A nanobody against a Geomonas thioesterase family protein

The starting design is a 122-residue nanobody (VHH), modelled against a thioesterase family protein from Geomonas sp. The target sequence may represent a single domain.

Target: LSVADMHNAGIIFPVVSIHINYRAPARLDDLLEVETTIVEVRNSAFVAGQRVIRKEDGKLLVEAKVTLACVGEGMKARRLPPELKDLLTSELPTTW

Starting nanobody: QVQLQESGGGLVQAGGSLRLSCAVSGSFSNIIIMDWYRQAPGKQRELVASLFRLGYTLYADSVKGRFTITRDNAKNTVYLQMNSLKPEDTAVYYCHALDYDDGEDDEIYDYWGQGTQVTVSS

Folding the sequences together gives this model.
Amino acid sequence: LSVADMHNAGIIFPVVSIHINYRAPARLDDLLEVETTIVEVRNSAFVAGQRVIRKEDGKLLVEAKVTLACVGEGMKARRLPPELKDLLTSELPTTW
Amino acid sequence: QVQLQESGGGLVQAGGSLRLSCAVSGSFSNIIIMDWYRQAPGKQRELVASLFRLGYTLYADSVKGRFTITRDNAKNTVYLQMNSLKPEDTAVYYCHALDYDDGEDDEIYDYWGQGTQVTVSS
Repeated sequence: LSVADMHNAGIIFPVVSIHINYRAPARLDDLLEVETTIVEVRNSAFVAGQRVIRKEDGKLLVEAKVTLACVGEGMKARRLPPELKDLLTSELPTTW
Repeated sequence: QVQLQESGGGLVQAGGSLRLSCAVSGSFSNIIIMDWYRQAPGKQRELVASLFRLGYTLYADSVKGRFTITRDNAKNTVYLQMNSLKPEDTAVYYCHALDYDDGEDDEIYDYWGQGTQVTVSS
């Protein structure tokens, strides 16, 4: 499943909400790592967690949870395509 | 349940302006997109303008530069400012909303208003 396949199907992902915490500022020339995880998968939406980390010392600079809804062609309501839902579910953290 | 009520339509001379309003009421969770559509007699309904929750807007090519969609969050109202109106803008204009219910159903629902007539005379 690719971005091109979703674009050709007319699927877009408007943001429902963003919950963001600014933990520390970045400094000039900091190397930053963005970690994205899937936090939750729903019928018509999913939640991604994003963390911005400074590589040199591992300091967490920004953390966020973003809820994204699935909207079809012509701005029509729709559920997540089954293939995408399966892919996102496979990215959920495992428990042991 | 979301209710949408349009107002502001009417008769205007070519070159004139109108502002349409769409008041949003009822029980809603997260309105993620508000749109204006229009339908002229004998034609298919077409998207005119969209406003996304975070402020991004889209316009049909035929109205770019003349129409502006905005929202007043305090009043739960979306507006369509229509300037430099042309006879081909004559149509019934419909307000449309997508509501994402992240509570009980976790579904997206679409809602339509009843429409308001805009007539542009030459």

The structures and changes in binding described here are all computed, and none has been measured. Residues are numbered sequentially along each chain, without an antibody numbering scheme.

The nanobody sits across strands and adjoining loops of the target. In CDR1, Asn30 and Ile32 rest on target Val16, Ile33 on Pro14 and Val71, and Asp35 on Met75. In CDR2, Phe52 covers target Ile12, Pro14 and Met75, Arg53 hydrogen-bonds to the Val16 backbone, and Leu54 lies against Val15 and Ile18. Framework Tyr37 and Leu47 meet target Gly74 and Met75, respectively. In CDR3, Leu98 contacts target Val71 and Ala77, while Tyr100 lies on Val16 and Ala45 and hydrogen-bonds to Arg42. Binder Asp106, Glu107 and Ile108 run past the target's Arg42–Ser44 loop, Ala77 and Arg79.

Each mutant is made from, and compared with, the best design so far, called the baseline.

1. The D102E swap in CDR3 is predicted to bind more tightly. Asp102 only grazes target Arg42, whereas Glu102 forms a salt bridge with it, probably because the extra methylene brings the carboxylate within reach. Nearby, the binder's Asp105 backbone and Glu107 gain hydrogen bonds to target Asn43, and Asp106 trades its bond to Asn43 for a backbone-to-backbone bond with Ser44. This mutant becomes the baseline.

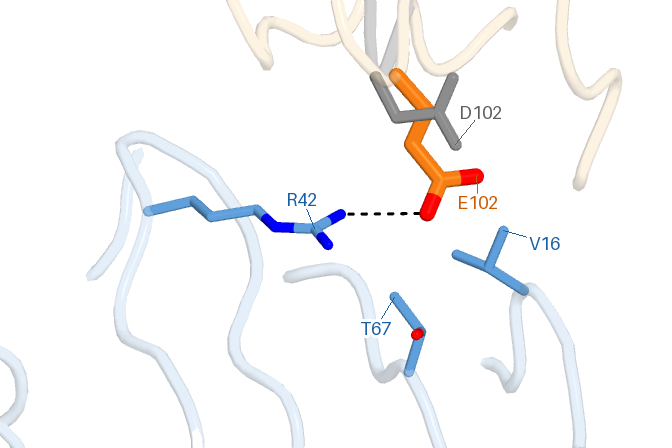
D102E, with the old side chain in gray, the new one in orange, and target Val16, Arg42 and Thr67 in blue. Throughout, dashed lines are the polar contacts of just the one model drawn; some don't hold up in repeat predictions, and the text doesn't count them.

2. With L54D and D105Y, predicted binding is weaker. Leu54 in CDR2 rests on target Val15, but the charged aspartate finds no lasting partner. In CDR3, Tyr105 lacks the backbone hydrogen bond to target Asn43, and binder Glu107 also lets go of that residue. Either swap could be responsible, and neither is kept.

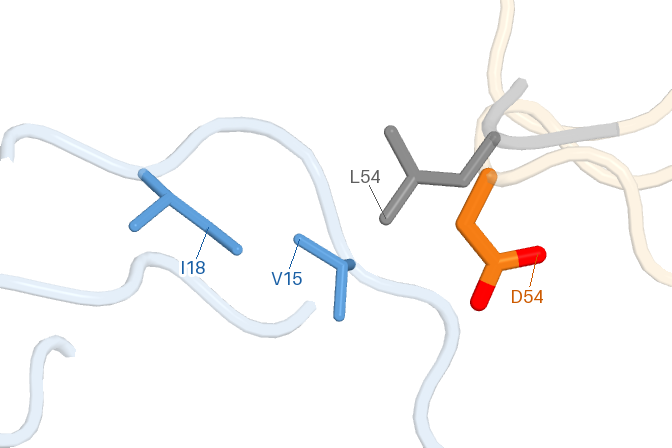
L54D beside target Val15 and Ile18.

3. The mutant carrying F52Y and D105N ranks lower. Tyr52 covers target Ile12, Pro14 and Met75 as phenylalanine does, though its hydroxyl may suit this nonpolar patch poorly. Asn105 hardly reaches target Asn43, and the bonds from binder Asp106 to Ser44 and Glu107 to Asn43 disappear. The recurring disturbance suggests that Asp105 helps shape CDR3, but its effect is not isolated.

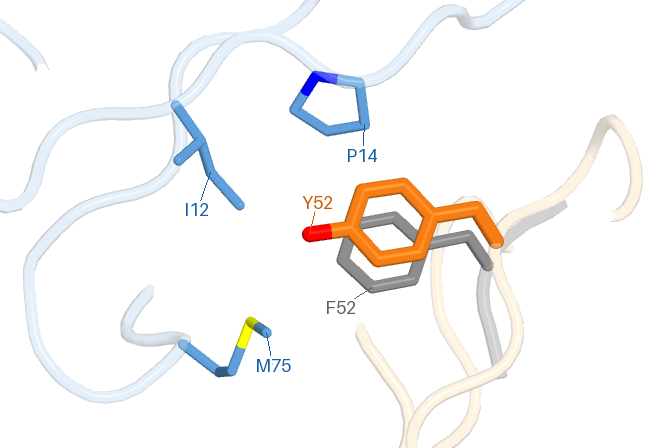
F52Y with target Ile12, Pro14 and Met75.

4. For L98Q, predicted affinity decreases sharply. Leu98 in CDR3 lies against target Val71 and Ala77, and with glutamine there the complex cannot be modelled reliably. A plausible reading is that this nonpolar surface offers little to compensate for burying an amide.

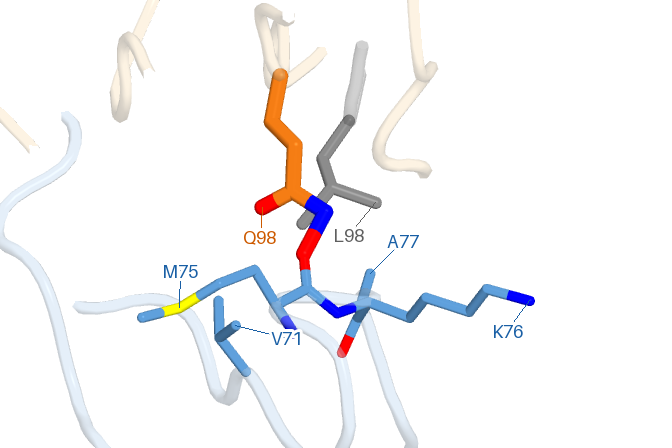
L98Q near target Val71, Met75, Lys76 and Ala77.

5. Combining I32Y and L98Y gives a mutant that comes out far behind in the prediction. No dependable binding geometry emerges to replace the contacts of Ile32 with target Val16 and of Leu98 with Val71 and Ala77. The larger rings may crowd these sites, although this pair cannot show which matters more.

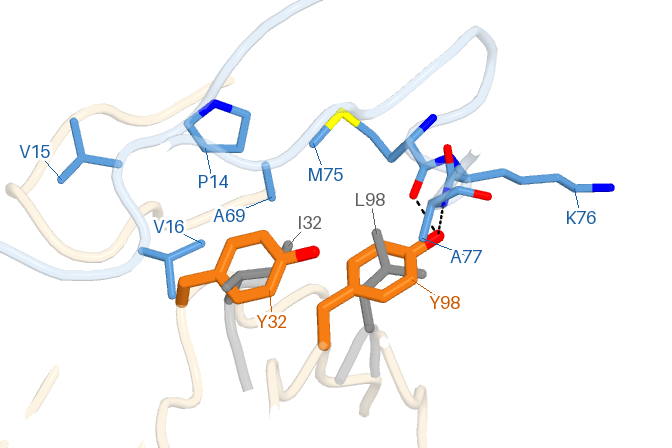
I32Y and L98Y among target Pro14, Val15, Val16, Ala69, Met75, Lys76 and Ala77.

6. Together, D35R and R53H are predicted to bind more weakly. Arg35 gives up the aspartate's contact with target Met75 and only brushes Val71 and Gly74. The shorter His53 loses arginine's packing and hydrogen bond at target Val16, and binder Ile33 parts from Val71. Both CDR1 and CDR2 thus appear loosened, and the baseline stands.

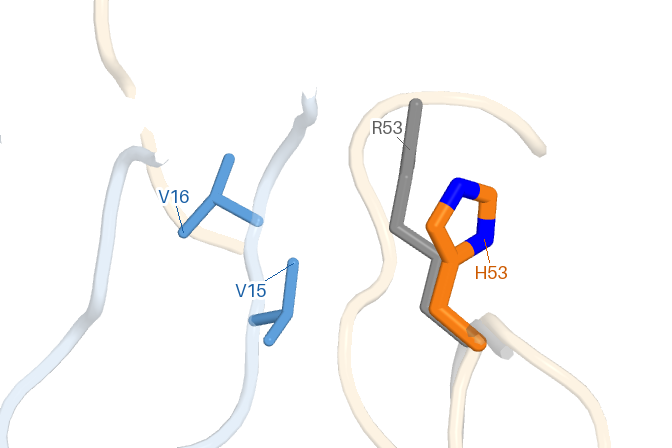
R53H beside target Val15 and Val16.

7. Y100Q with D106L makes predicted binding much weaker, and the model finds no convincing placement for the nanobody. In the baseline, Tyr100 covers target Val16 and Ala45 and bonds to Arg42, while Asp106 lies against Arg42 and pairs with the Ser44 backbone. Losing the aromatic ring, or the negative charge beside the arginine, could each be costly.

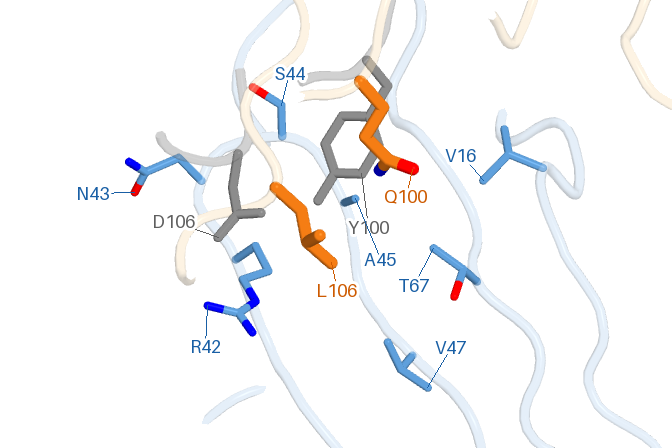
Y100Q and D106L with target Val16, Arg42, Asn43, Ser44, Ala45, Val47 and Thr67.

8. When D35S and L54M are introduced, predicted affinity increases. Met54 keeps leucine's contact with target Val15, and Ser35 has little contact with Met75. Binder Leu98 gains target Lys76, while Arg53 stops packing against Val16. These contacts do not clearly explain the gain, though removing a charge beside the nonpolar Met75 may help. Both swaps enter the baseline.

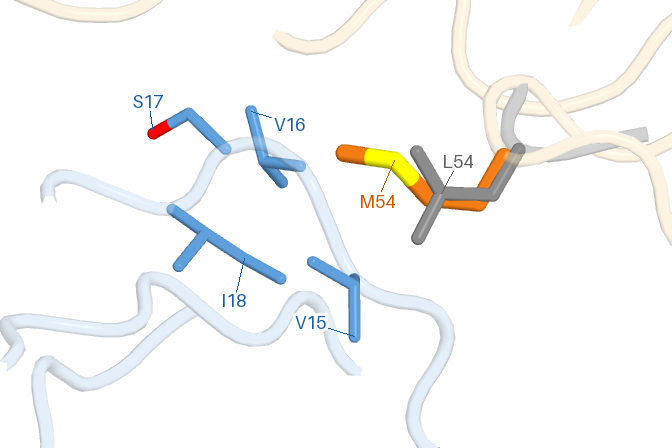
L54M alongside target Val15, Val16, Ser17 and Ile18.

9. The L98S mutant ranks far lower. Serine hydrogen-bonds to the backbone of target Ala77 but gives up leucine's packing on Val71, Lys76 and Ala77. Binder Asn30 and Tyr100 also slip off target Val16. The new polar bond seems a poor exchange for filling the space with hydrocarbon.

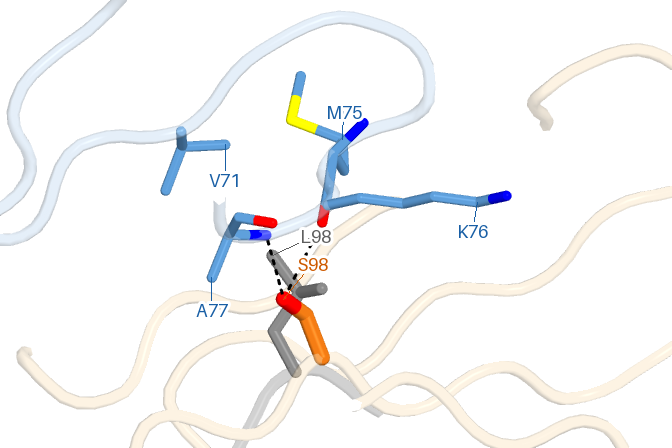
L98S with target Val71, Met75, Lys76 and Ala77.

10. R53P comes out behind in the prediction. Proline touches target Val15, but it has no hydrogen-bond donor and cannot keep arginine's bond to the Val16 backbone. Neighbouring Met54 loses its own hold on Val15, perhaps because proline constrains CDR2. Arg53 is retained.

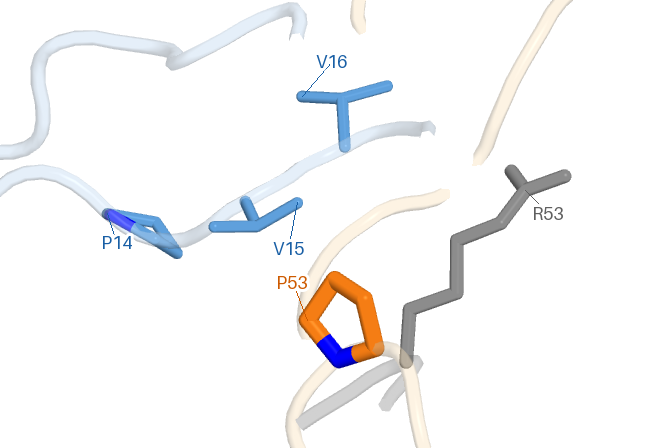
R53P next to target Pro14, Val15 and Val16.

11. The pair L98E and D105S is predicted to bind far more weakly. The structure is too uncertain to show what becomes of the Leu98 packing or the Asp105 bond to target Asn43. A carboxylate against target Val71 and Ala77 is a likely liability, given the earlier polar swaps there, but Ser105 may contribute.

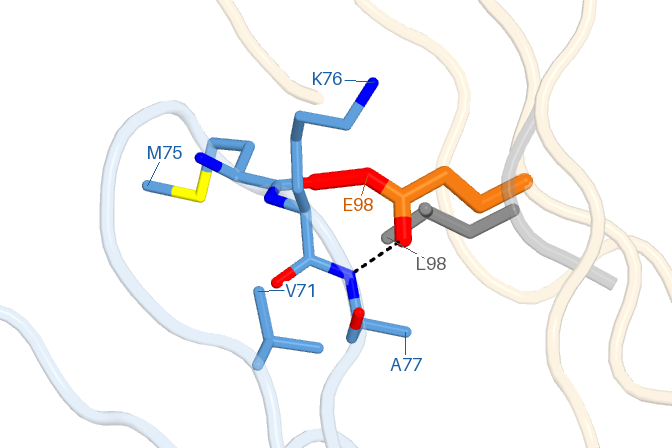
L98E near target Val71, Met75, Lys76 and Ala77.

12. With L98K and D105E, the mutant ranks lower. Lys98 still lies on target Val71 and also reaches Met75, bonding to its backbone. Its long aliphatic stem may partly stand in for leucine, which would explain a milder loss than in the other position 98 mutants so far. Glu105 only skims target Asn43 and Arg79, and binder Tyr37, Asp106 and Glu107 lose hydrogen bonds.

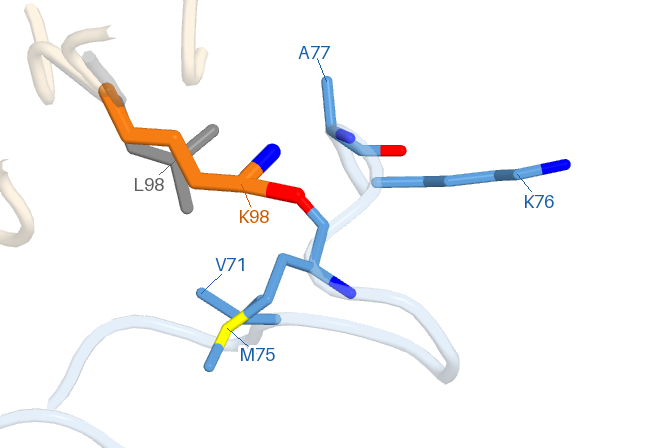
L98K with target Val71, Met75, Lys76 and Ala77.

13. Predicted binding is weaker after the S50D swap in CDR2. Aspartate sits closer against target Met75 than serine does, but this puts a charge on a nonpolar side chain, probably at a cost in desolvation. Binder Asp110 also loses a hydrogen bond to the target Ala77 backbone, and Ile108 leaves Ala69. Ser50 stays.

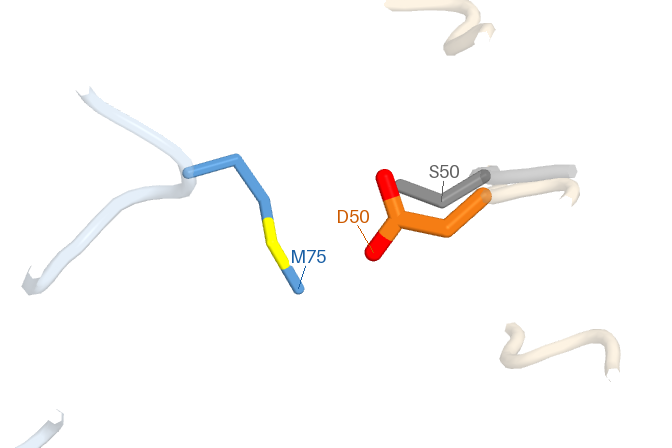
S50D beside target Met75.

14. For Y100L with E102S, predicted affinity decreases steeply. Leu100 preserves the contacts with target Val16 and Ala45 but cannot hydrogen-bond to Arg42, and Ser102 loses the salt bridge to the same arginine. The swaps cannot be separated, but together they suggest that nonpolar packing here is insufficient without polar partners for Arg42.

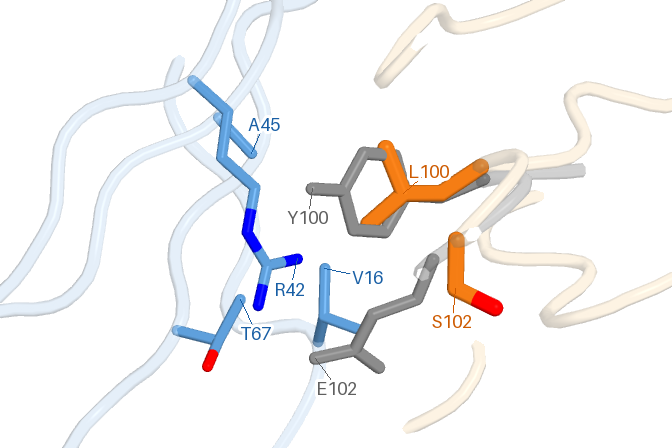
Y100L and E102S with target Val16, Arg42, Ala45 and Thr67.

15. On its own, I32Y is predicted to bind much more weakly. Tyrosine spreads beyond target Val16 to Pro14, Ala69 and Val71, yet its neighbours lose ground. Binder Ile33 leaves Val71, Arg53 loses its bond to the Val16 backbone, and Met54 leaves Val15. The ring appears to displace a better arrangement, so wider contact by one residue need not help.

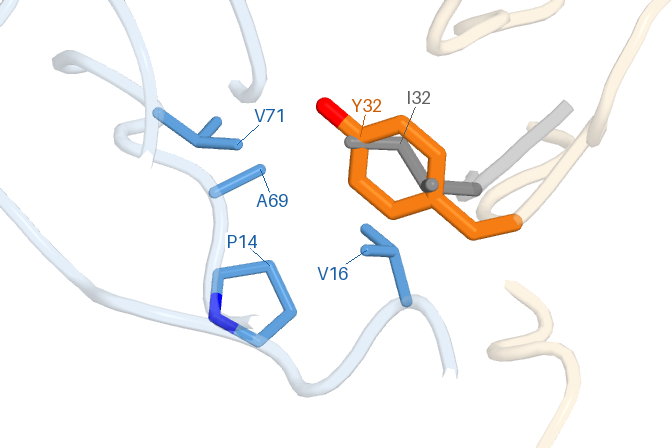
I32Y among target Pro14, Val16, Ala69 and Val71.

16. N30I together with D110T comes out ahead in the prediction. Ile30 in CDR1 meets target Val16 as asparagine does, but with a hydrocarbon side chain that should suit valine better. Thr110 in CDR3 gives up the hydrogen bond to the target Ala77 backbone. Binder Ile33 gains Met75, and Arg53 packs on Val16 again. Neither swap can be credited alone, and both join the baseline.

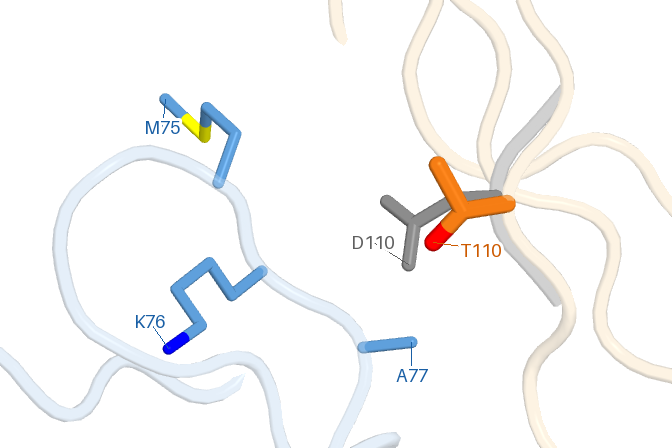
D110T near target Met75, Lys76 and Ala77.

17. I30S and I33R make predicted binding far weaker, with no trustworthy structure for the complex. In the baseline, Ile30 covers target Val16 and Ile33 lies among Pro14, Val71 and Met75. Serine offers less nonpolar surface and arginine brings bulk and charge into a hydrophobic cluster, so both are plausible causes.

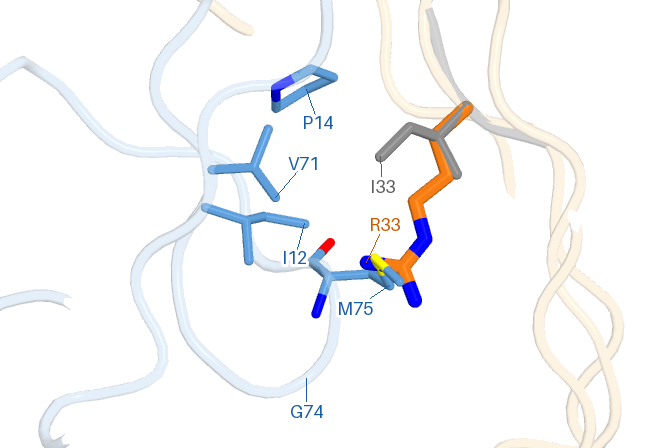
I33R, laid onto the earlier design's pose, with target Ile12, Pro14, Val71, Gly74 and Met75.

18. The mutant with R53S and L98A ranks much lower. Ser53 bonds to the backbone of target Val15 in place of Val16 and loses arginine's packing. Ala98 keeps no consistent contact with the target, suggesting that this position needs size as well as nonpolar character, although the swaps are not tested apart. Neither is carried forward.

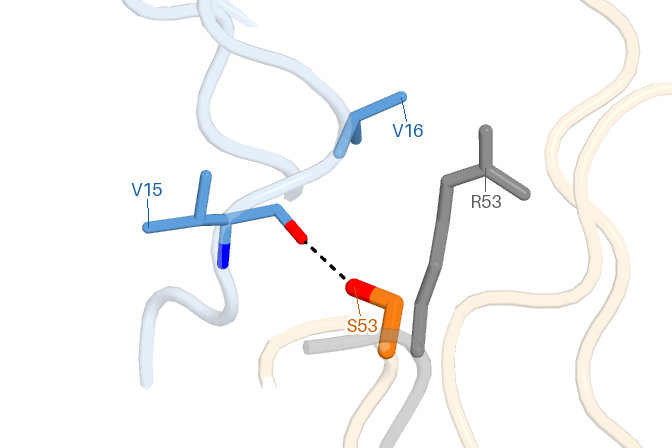
R53S beside target Val15 and Val16.

The best design overall is mutant 16, which carries N30I, D35S, L54M, D102E and D110T. It ranks far higher than the starting nanobody, and its interface is predicted with confidence.

Final nanobody: QVQLQESGGGLVQAGGSLRLSCAVSGSFSIIIIMSWYRQAPGKQRELVASLFRMGYTLYADSVKGRFTITRDNAKNTVYLQMNSLKPEDTAVYYCHALDYDEGEDDEIYTYWGQGTQVTVSS

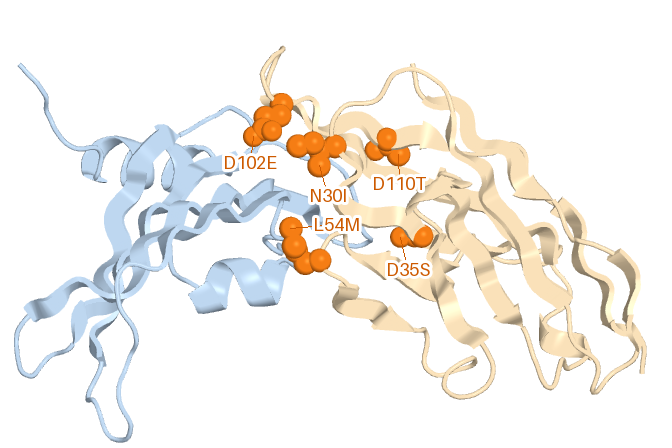
The final complex, with the target in pale blue, the binder in pale orange, and side chains that differ from the start as orange spheres.

The predictions favor a binder that covers the target's nonpolar surface at Pro14, Val15, Val16, Val71, Met75 and Ala77 with hydrophobic side chains of fitting size. The clearest cases are Leu98, where every replacement tried ranks lower, and Ile32, where tyrosine appears too bulky. Ile30, Ile33, Phe52 and Met54 complete this cover, though the evidence for them comes from paired swaps. Arg53 adds packing and a hydrogen bond at target Val16 that none of its replacements reproduces.

At the polar edge, the predictions favor partners for target Arg42: an acid long enough to reach it at binder position 102, and a tyrosine at 100 that both packs and hydrogen-bonds. They also support keeping Asp105, Asp106 and Glu107 along the target's Arg42–Ser44 loop and Arg79, although none is tested alone. The changes to avoid are small or polar residues at binder position 98, a large ring at 32, proline at 53, and new charges against target Met75 and its hydrophobic neighbours.